# Antibody recognition of a ribonuclease P protein

The target is the ribonuclease P protein component from Rhodobacterales.

Target sequence: MTPPEAPVDGKNHPGDMPPAASVCAPEPLTVLRKRSDFLKAARACRQGTSSMMVQARKRAPDEANGIRVGFTCSKKVGNAVARNRAKRRLREAARAVLPVNGQDGWDYVLIGRAEVTAARPFDLLAADLRYALRKIHGAGT

Starting antibody Fv, numbered sequentially along each chain: VH: QVQLQESGPGLVKPSETLSLTCSISGVSIRSQDWSWIRQSPGKGLEWIGYIDVIEDTSYNPSLKSRLTISVDTSKNQFSLKITSVTAADTAVYYCASDEHYSTEEDEYWGQGTPVTVSS VL: EIVLTQSPATLSVSPGGRASLSCRASQSIYDGFSWYQQKPGQAPRLVIYGASKRATDISPRFSGSRSGTDFNLTISRMQSGDFAVYFCQQSENRHITFGQGTKLEIK

All structures and shifts in binding described here are computed, and none has been checked by experiment.

## CDR-H3 and the surrounding loops

The first variant is heavy-chain His100Gln + light-chain Phe33Leu, and predicted affinity decreases sharply. His100 hydrogen-bonds to the target's Thr72 and Cys73 and packs against Cys73 and Ser74, while Phe33 has no stable contact. The variant cannot be placed reliably, so the cause is unclear, and the starting antibody remains the working design.

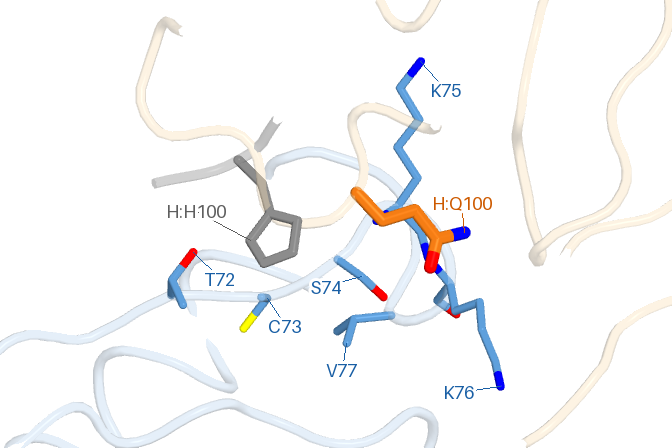
Heavy-chain His100Gln is overlaid on the earlier pose near target Thr72, Cys73 and Ser74, with the old side chain gray, the new one orange and the target blue. Dashes in these pictures mark polar contacts in a single prediction; the description keeps to bonds found in a majority of the models.

With heavy-chain His100Ile + light-chain Glu92Leu, predicted binding is reduced. Neither new side chain can form side-chain hydrogen bonds, so Glu92's bond to the target's Asn79 is a plausible loss. The binding mode is uncertain, and the pair is dropped.

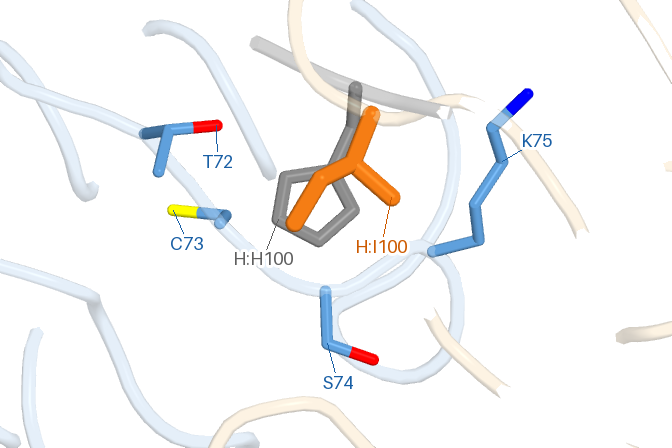
Heavy-chain His100Ile is shown with target Thr72, Cys73, Ser74 and Lys75.

Heavy-chain Asp33Gln + light-chain Asp31Ile is expected to hurt badly. Asp33 only grazes the target's Ser74 and Lys75, whereas Asp31 hydrogen-bonds to the backbone of its Ala80. Removing two acids may be costly against such a basic surface, though no dependable pose emerges to test this.

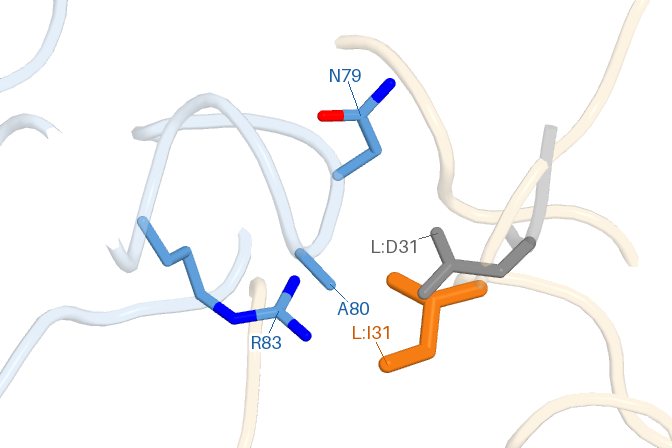
Light-chain Asp31Ile is overlaid on the earlier pose beside target Asn79, Ala80 and Arg83.

For heavy-chain Asp52Leu + His100Ile, predicted affinity increases. Leu52 trades a salt bridge with the target's Lys76 for packing against Lys76 and Ser74. Ile100 keeps the backbone hydrogen bond to target Thr72, loses the bond to Cys73 and reaches Ile111. Heavy-chain Asp98 switches its salt bridge from target Lys75 to Lys76, and heavy-chain Asp33 gains a hydrogen bond to Ser74.

The pair seems to add nonpolar contact while another acid looks after the lysine's charge. Both swaps enter the working design. Since His100Ile also appeared in a losing variant, its companion evidently matters.

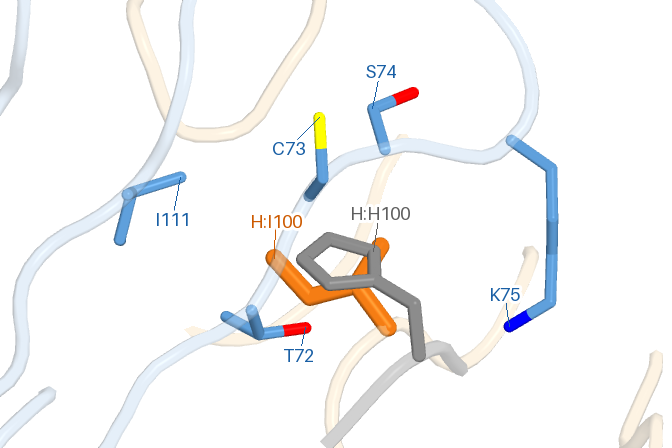
Heavy-chain His100Ile is shown with target Thr72, Ser74 and Ile111.

## The helical face beside CDR-H1 and CDR-H3

Heavy-chain Arg30Ile + Tyr101Glu greatly reduces predicted binding. Arg30 lies against the target's Arg46. Tyr101 packs against target Phe38, Leu39, Ala42 and Thr72 and hydrogen-bonds to Gln55. A charged glutamate probably suits this largely nonpolar patch poorly, although the variant's placement is unresolved.

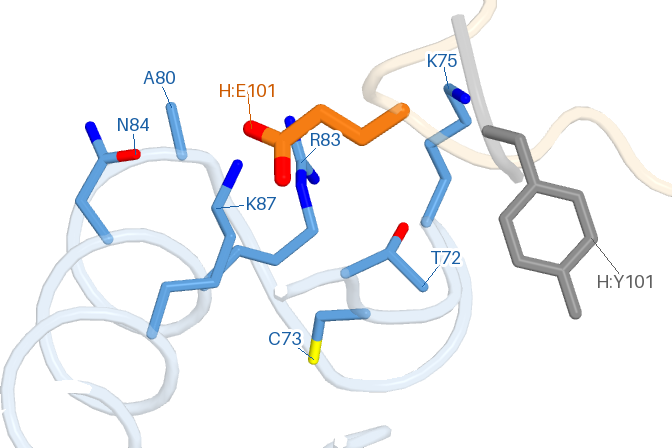
Heavy-chain Tyr101Glu is overlaid on the earlier pose, with target Thr72, Lys75 and Arg83 among the residues drawn.

Predicted affinity also decreases steeply with heavy-chain Asp33Ile + Tyr101Arg. The swaps remove the carboxylate that bonds to the target's Ser74 and replace the aromatic ring with a positive charge facing a basic protein. Either could be responsible, and there is no trustworthy model to separate them.

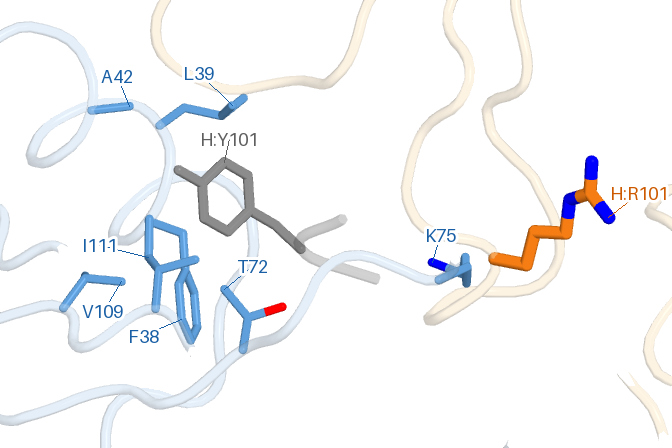
Heavy-chain Tyr101Arg is overlaid on the earlier pose near target Phe38, Leu39 and Ala42.

With heavy-chain Ser31Gln + Thr103Glu, predicted binding is improved. Ser31 merely brushes the target's Leu39 and Ala42, but the longer glutamine hydrogen-bonds to the Leu39 backbone and packs against Ala42. Glu103 comes just within reach of target Lys75, where Thr103 had no lasting contact. Added reach and favorable charge may both contribute, and both swaps are kept.

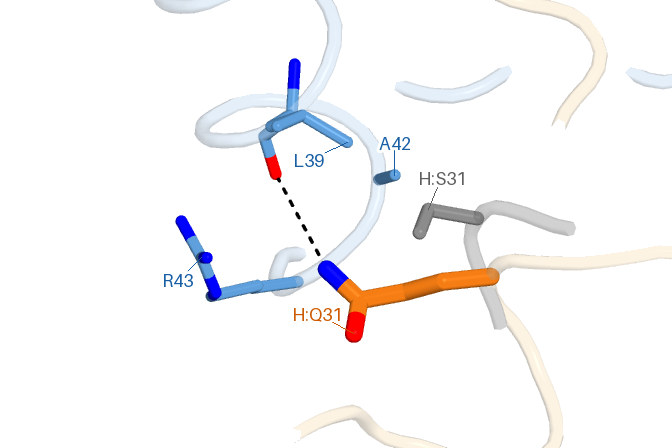
Heavy-chain Ser31Gln is shown with target Leu39, Ala42 and Arg43.

Heavy-chain Tyr101Ile + light-chain Glu92Gly is expected to hurt severely. Isoleucine is nonpolar but lacks tyrosine's broad ring and the hydroxyl that can reach the target's Gln55. Glycine has no side chain to bond to target Asn79. The model finds no convincing arrangement.

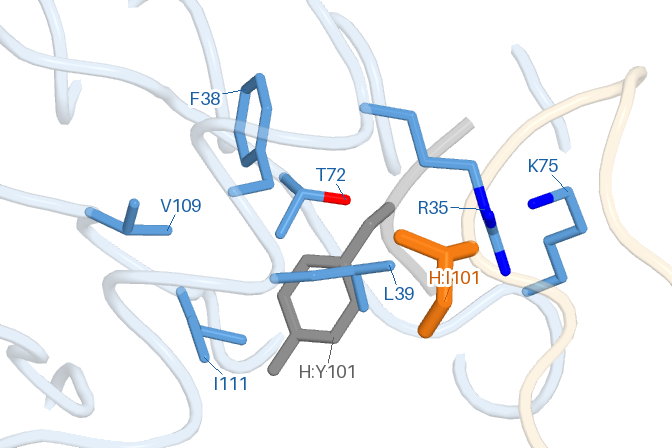
Heavy-chain Tyr101Ile is overlaid on the earlier pose near target Phe38, Leu39 and Thr72.

For heavy-chain Ser102Gln + light-chain Glu92Gly, predicted affinity decreases. Gln102 retains a backbone hydrogen bond to the target's Lys75 and adds packing on Arg35, while Gly92 loses touch with Asn79. That lost bond is the likelier cost. The decrease is milder than when Glu92Gly accompanied Tyr101Ile, which suggests the tyrosine matters too.

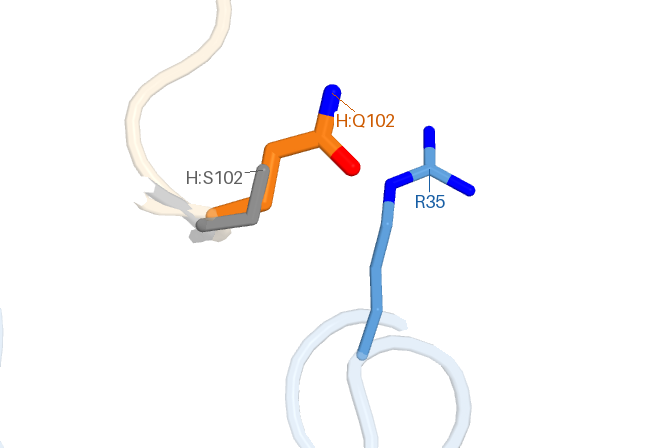
Heavy-chain Ser102Gln is shown with target Arg35.

Under heavy-chain Tyr50Leu + Tyr101Gly, predicted binding is strongly reduced. Leu50 hardly reaches the target's Lys76, on which Tyr50 rested. Gly101 makes a backbone hydrogen bond to target Thr72 but leaves the helical patch without its ring. Heavy-chain Leu52 and Asp98 also lose their hold on Lys76, and new polar contacts with the lysines apparently cannot compensate.

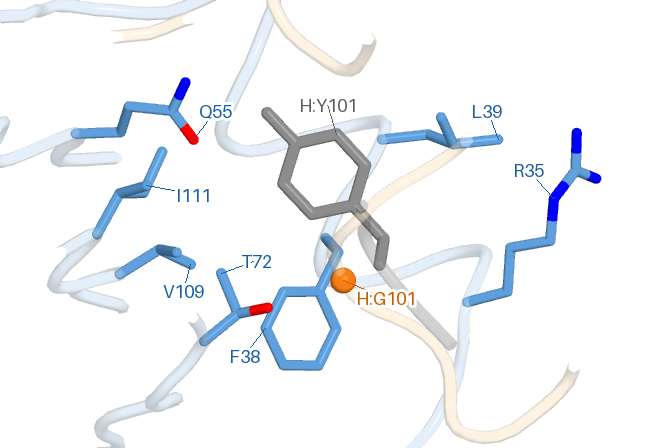
Heavy-chain Tyr101Gly is shown with target Phe38, Leu39, Gln55 and Thr72.

## The strands facing CDR-H2

Heavy-chain Glu55Leu + Ile100Phe is expected to hurt. Leu55 gives up a salt bridge with the target's Arg46. Phe100 keeps the backbone bond to target Thr72 and packs on Thr72, Cys73 and Ser74, but no longer on Ile111. Either loss could explain the result, and the working design stands.

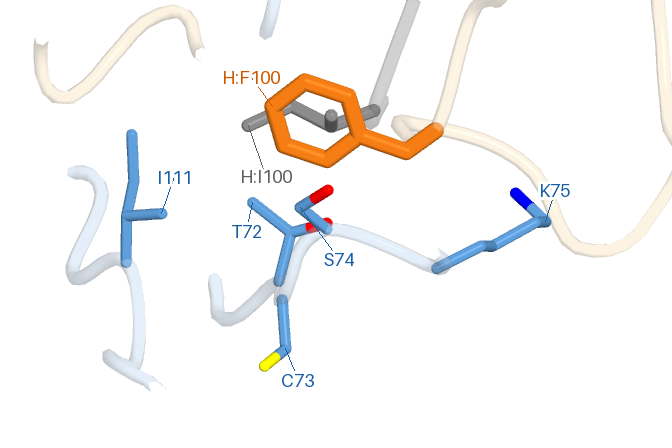
Heavy-chain Ile100Phe is shown with target Thr72, Cys73, Ser74 and Ile111.

Predicted affinity increases with heavy-chain Ile54Ser + light-chain Asn93Ser. Ile54 packed against the target's Met53, Ile111 and Arg113, which serine only skims. Light-chain Ser93 loses a faint contact with target Lys76. These losses do not explain a gain, but the neighbors offer a clue: heavy-chain Glu55 now packs on Met53, Asp56 packs on Arg113, and Arg30 bonds to the backbone of target Ala44. A smaller residue 54 may let the loop settle more closely. Both swaps are carried forward.

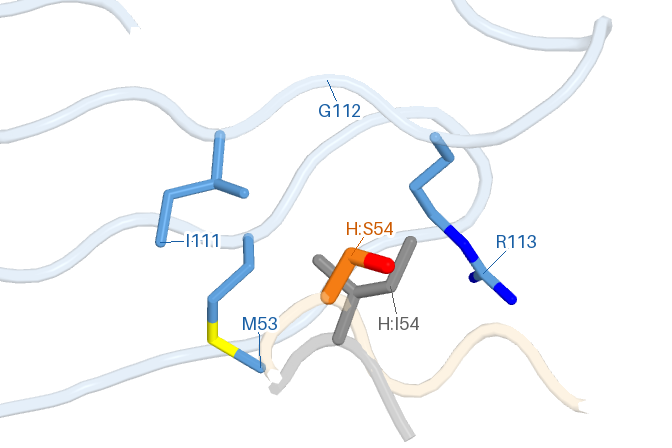
Heavy-chain Ile54Ser is shown with target Met53, Ile111, Gly112 and Arg113.

## CDR-H1, CDR-H2 and CDR-L3 around the lysine helix

With heavy-chain Gln31Glu + Leu52Glu, predicted affinity decreases greatly. Glu31 exchanges packing on the target's Ala42 for contact with Leu39 and a salt bridge to Arg43. Glu52 leaves target Lys76 for Ser74, and heavy-chain Ile100 loses Ile111. Glu52 may pay for shedding water without gaining a charged partner. Extra acids evidently need the right placement, even on a basic target.

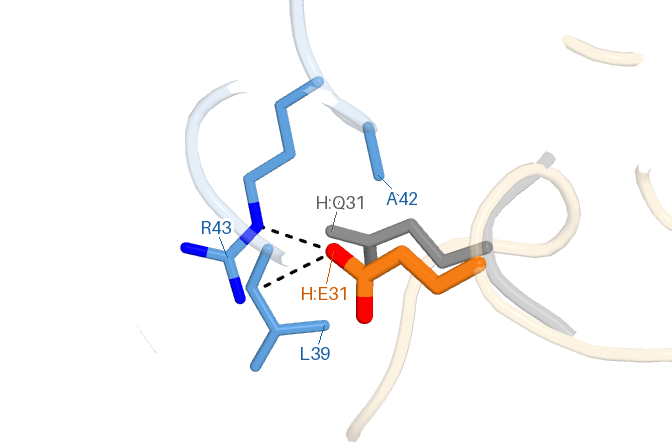
Heavy-chain Gln31Glu is shown with target Leu39, Ala42 and Arg43.

Heavy-chain Arg30Ile + light-chain Ile96Trp leaves predicted binding essentially unchanged. Ile30 still packs on the target's Arg46, shedding both a like-charge encounter and the hydrogen bond to Ala44, effects that may cancel. Trp96 rests on target Lys76 as Ile96 did. Neither swap is kept, but this tolerance points to Tyr101Glu as the likely liability in the earlier Arg30Ile variant.

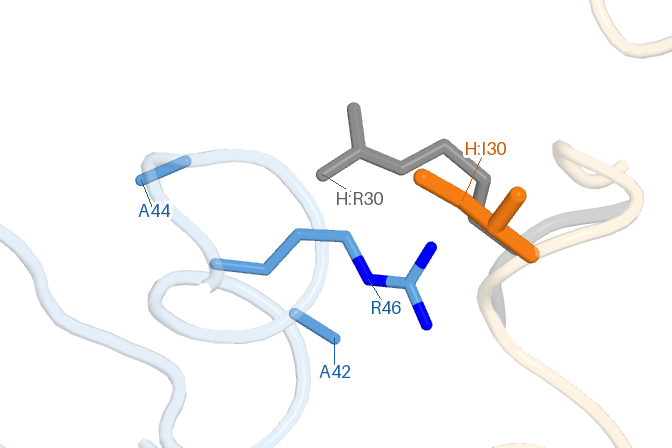
Heavy-chain Arg30Ile is shown with target Ala42, Ala44 and Arg46.

For heavy-chain Gln31Ser + light-chain Arg94Ser, predicted binding is much reduced. The swaps shorten side chains that pack on the target's Ala42 and Ala114, respectively, and no reliable complex results. Earlier designs docked with Ser31, so suspicion falls partly on Arg94Ser, though it is not tested alone.

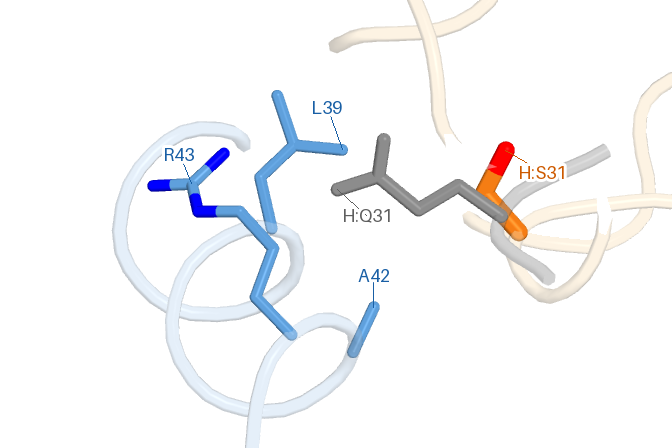
Heavy-chain Gln31Ser is overlaid on the earlier pose near target Leu39, Ala42 and Arg43.

Heavy-chain Ser54Ile + light-chain Glu92Leu is expected to hurt considerably. Ile54 regains its packing on the target's Met53, Ile111 and Arg113, while Leu92 loses the hydrogen bond to Asn79. The antibody shifts, and the three neighboring contacts that arrived with Ser54 vanish. This fits a preference for a small residue 54, although Glu92Leu may share the blame.

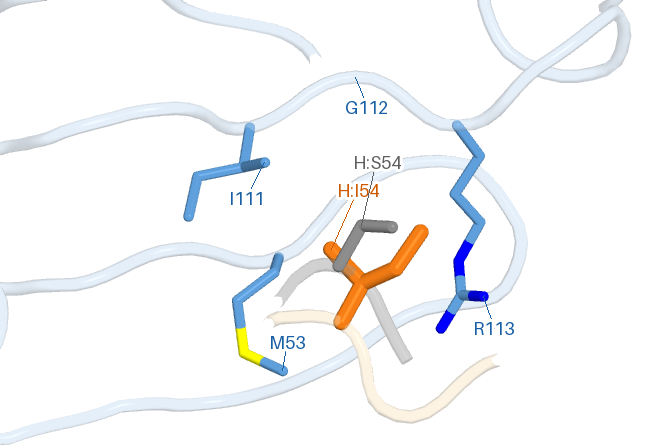
Heavy-chain Ser54Ile is shown with target Met53, Ile111, Gly112 and Arg113.

## The assembled interface

The best design carries heavy-chain Ser31Gln + Asp52Leu + Ile54Ser + His100Ile + Thr103Glu and light-chain Asn93Ser. Its predicted binding is greatly improved over the start, and its interface is modelled with confidence.

Final sequence: VH: QVQLQESGPGLVKPSETLSLTCSISGVSIRQQDWSWIRQSPGKGLEWIGYILVSEDTSYNPSLKSRLTISVDTSKNQFSLKITSVTAADTAVYYCASDEIYSEEEDEYWGQGTPVTVSS VL: EIVLTQSPATLSVSPGGRASLSCRASQSIYDGFSWYQQKPGQAPRLVIYGASKRATDISPRFSGSRSGTDFNLTISRMQSGDFAVYFCQQSESRHITFGQGTKLEIK

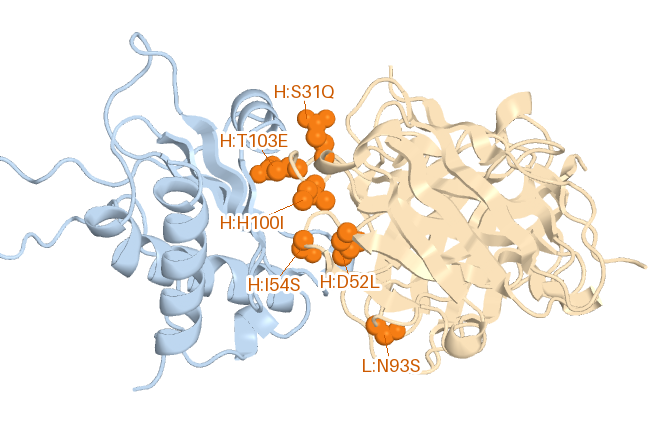
The final complex is shown with the target pale blue, the antibody pale orange and the changed side chains as orange spheres.

The predictions favor a nonpolar center surrounded by well-placed acids, although paired swaps leave individual contributions uncertain. Heavy-chain Tyr101 covers the target's Phe38, Leu39 and Ala42 and bonds to Gln55, and every variant replacing it fares much worse. Heavy-chain position 100 appears to suit an aliphatic side chain reaching target Ile111. Heavy-chain Tyr50 and Leu52 pack against target Lys76, while heavy-chain Asp98 meets its charge.

Around this center, heavy-chain Glu55, Asp56, Glu99 and Glu105 pair with the target's Arg46, Arg113, Arg35 and Lys75, respectively. Light-chain Asp31 and Glu92 and heavy-chain Asp33 supply hydrogen bonds to target Ala80, Asn79 and Ser74. The favored heavy chain has a long neutral polar residue at 31 and a small one at 54, and the light chain retains Arg94.

The predictions argue against putting a charge or a smaller side chain at heavy-chain 101, stripping the acids that make hydrogen bonds or salt bridges, and adding a charge where it displaces packing and finds no partner.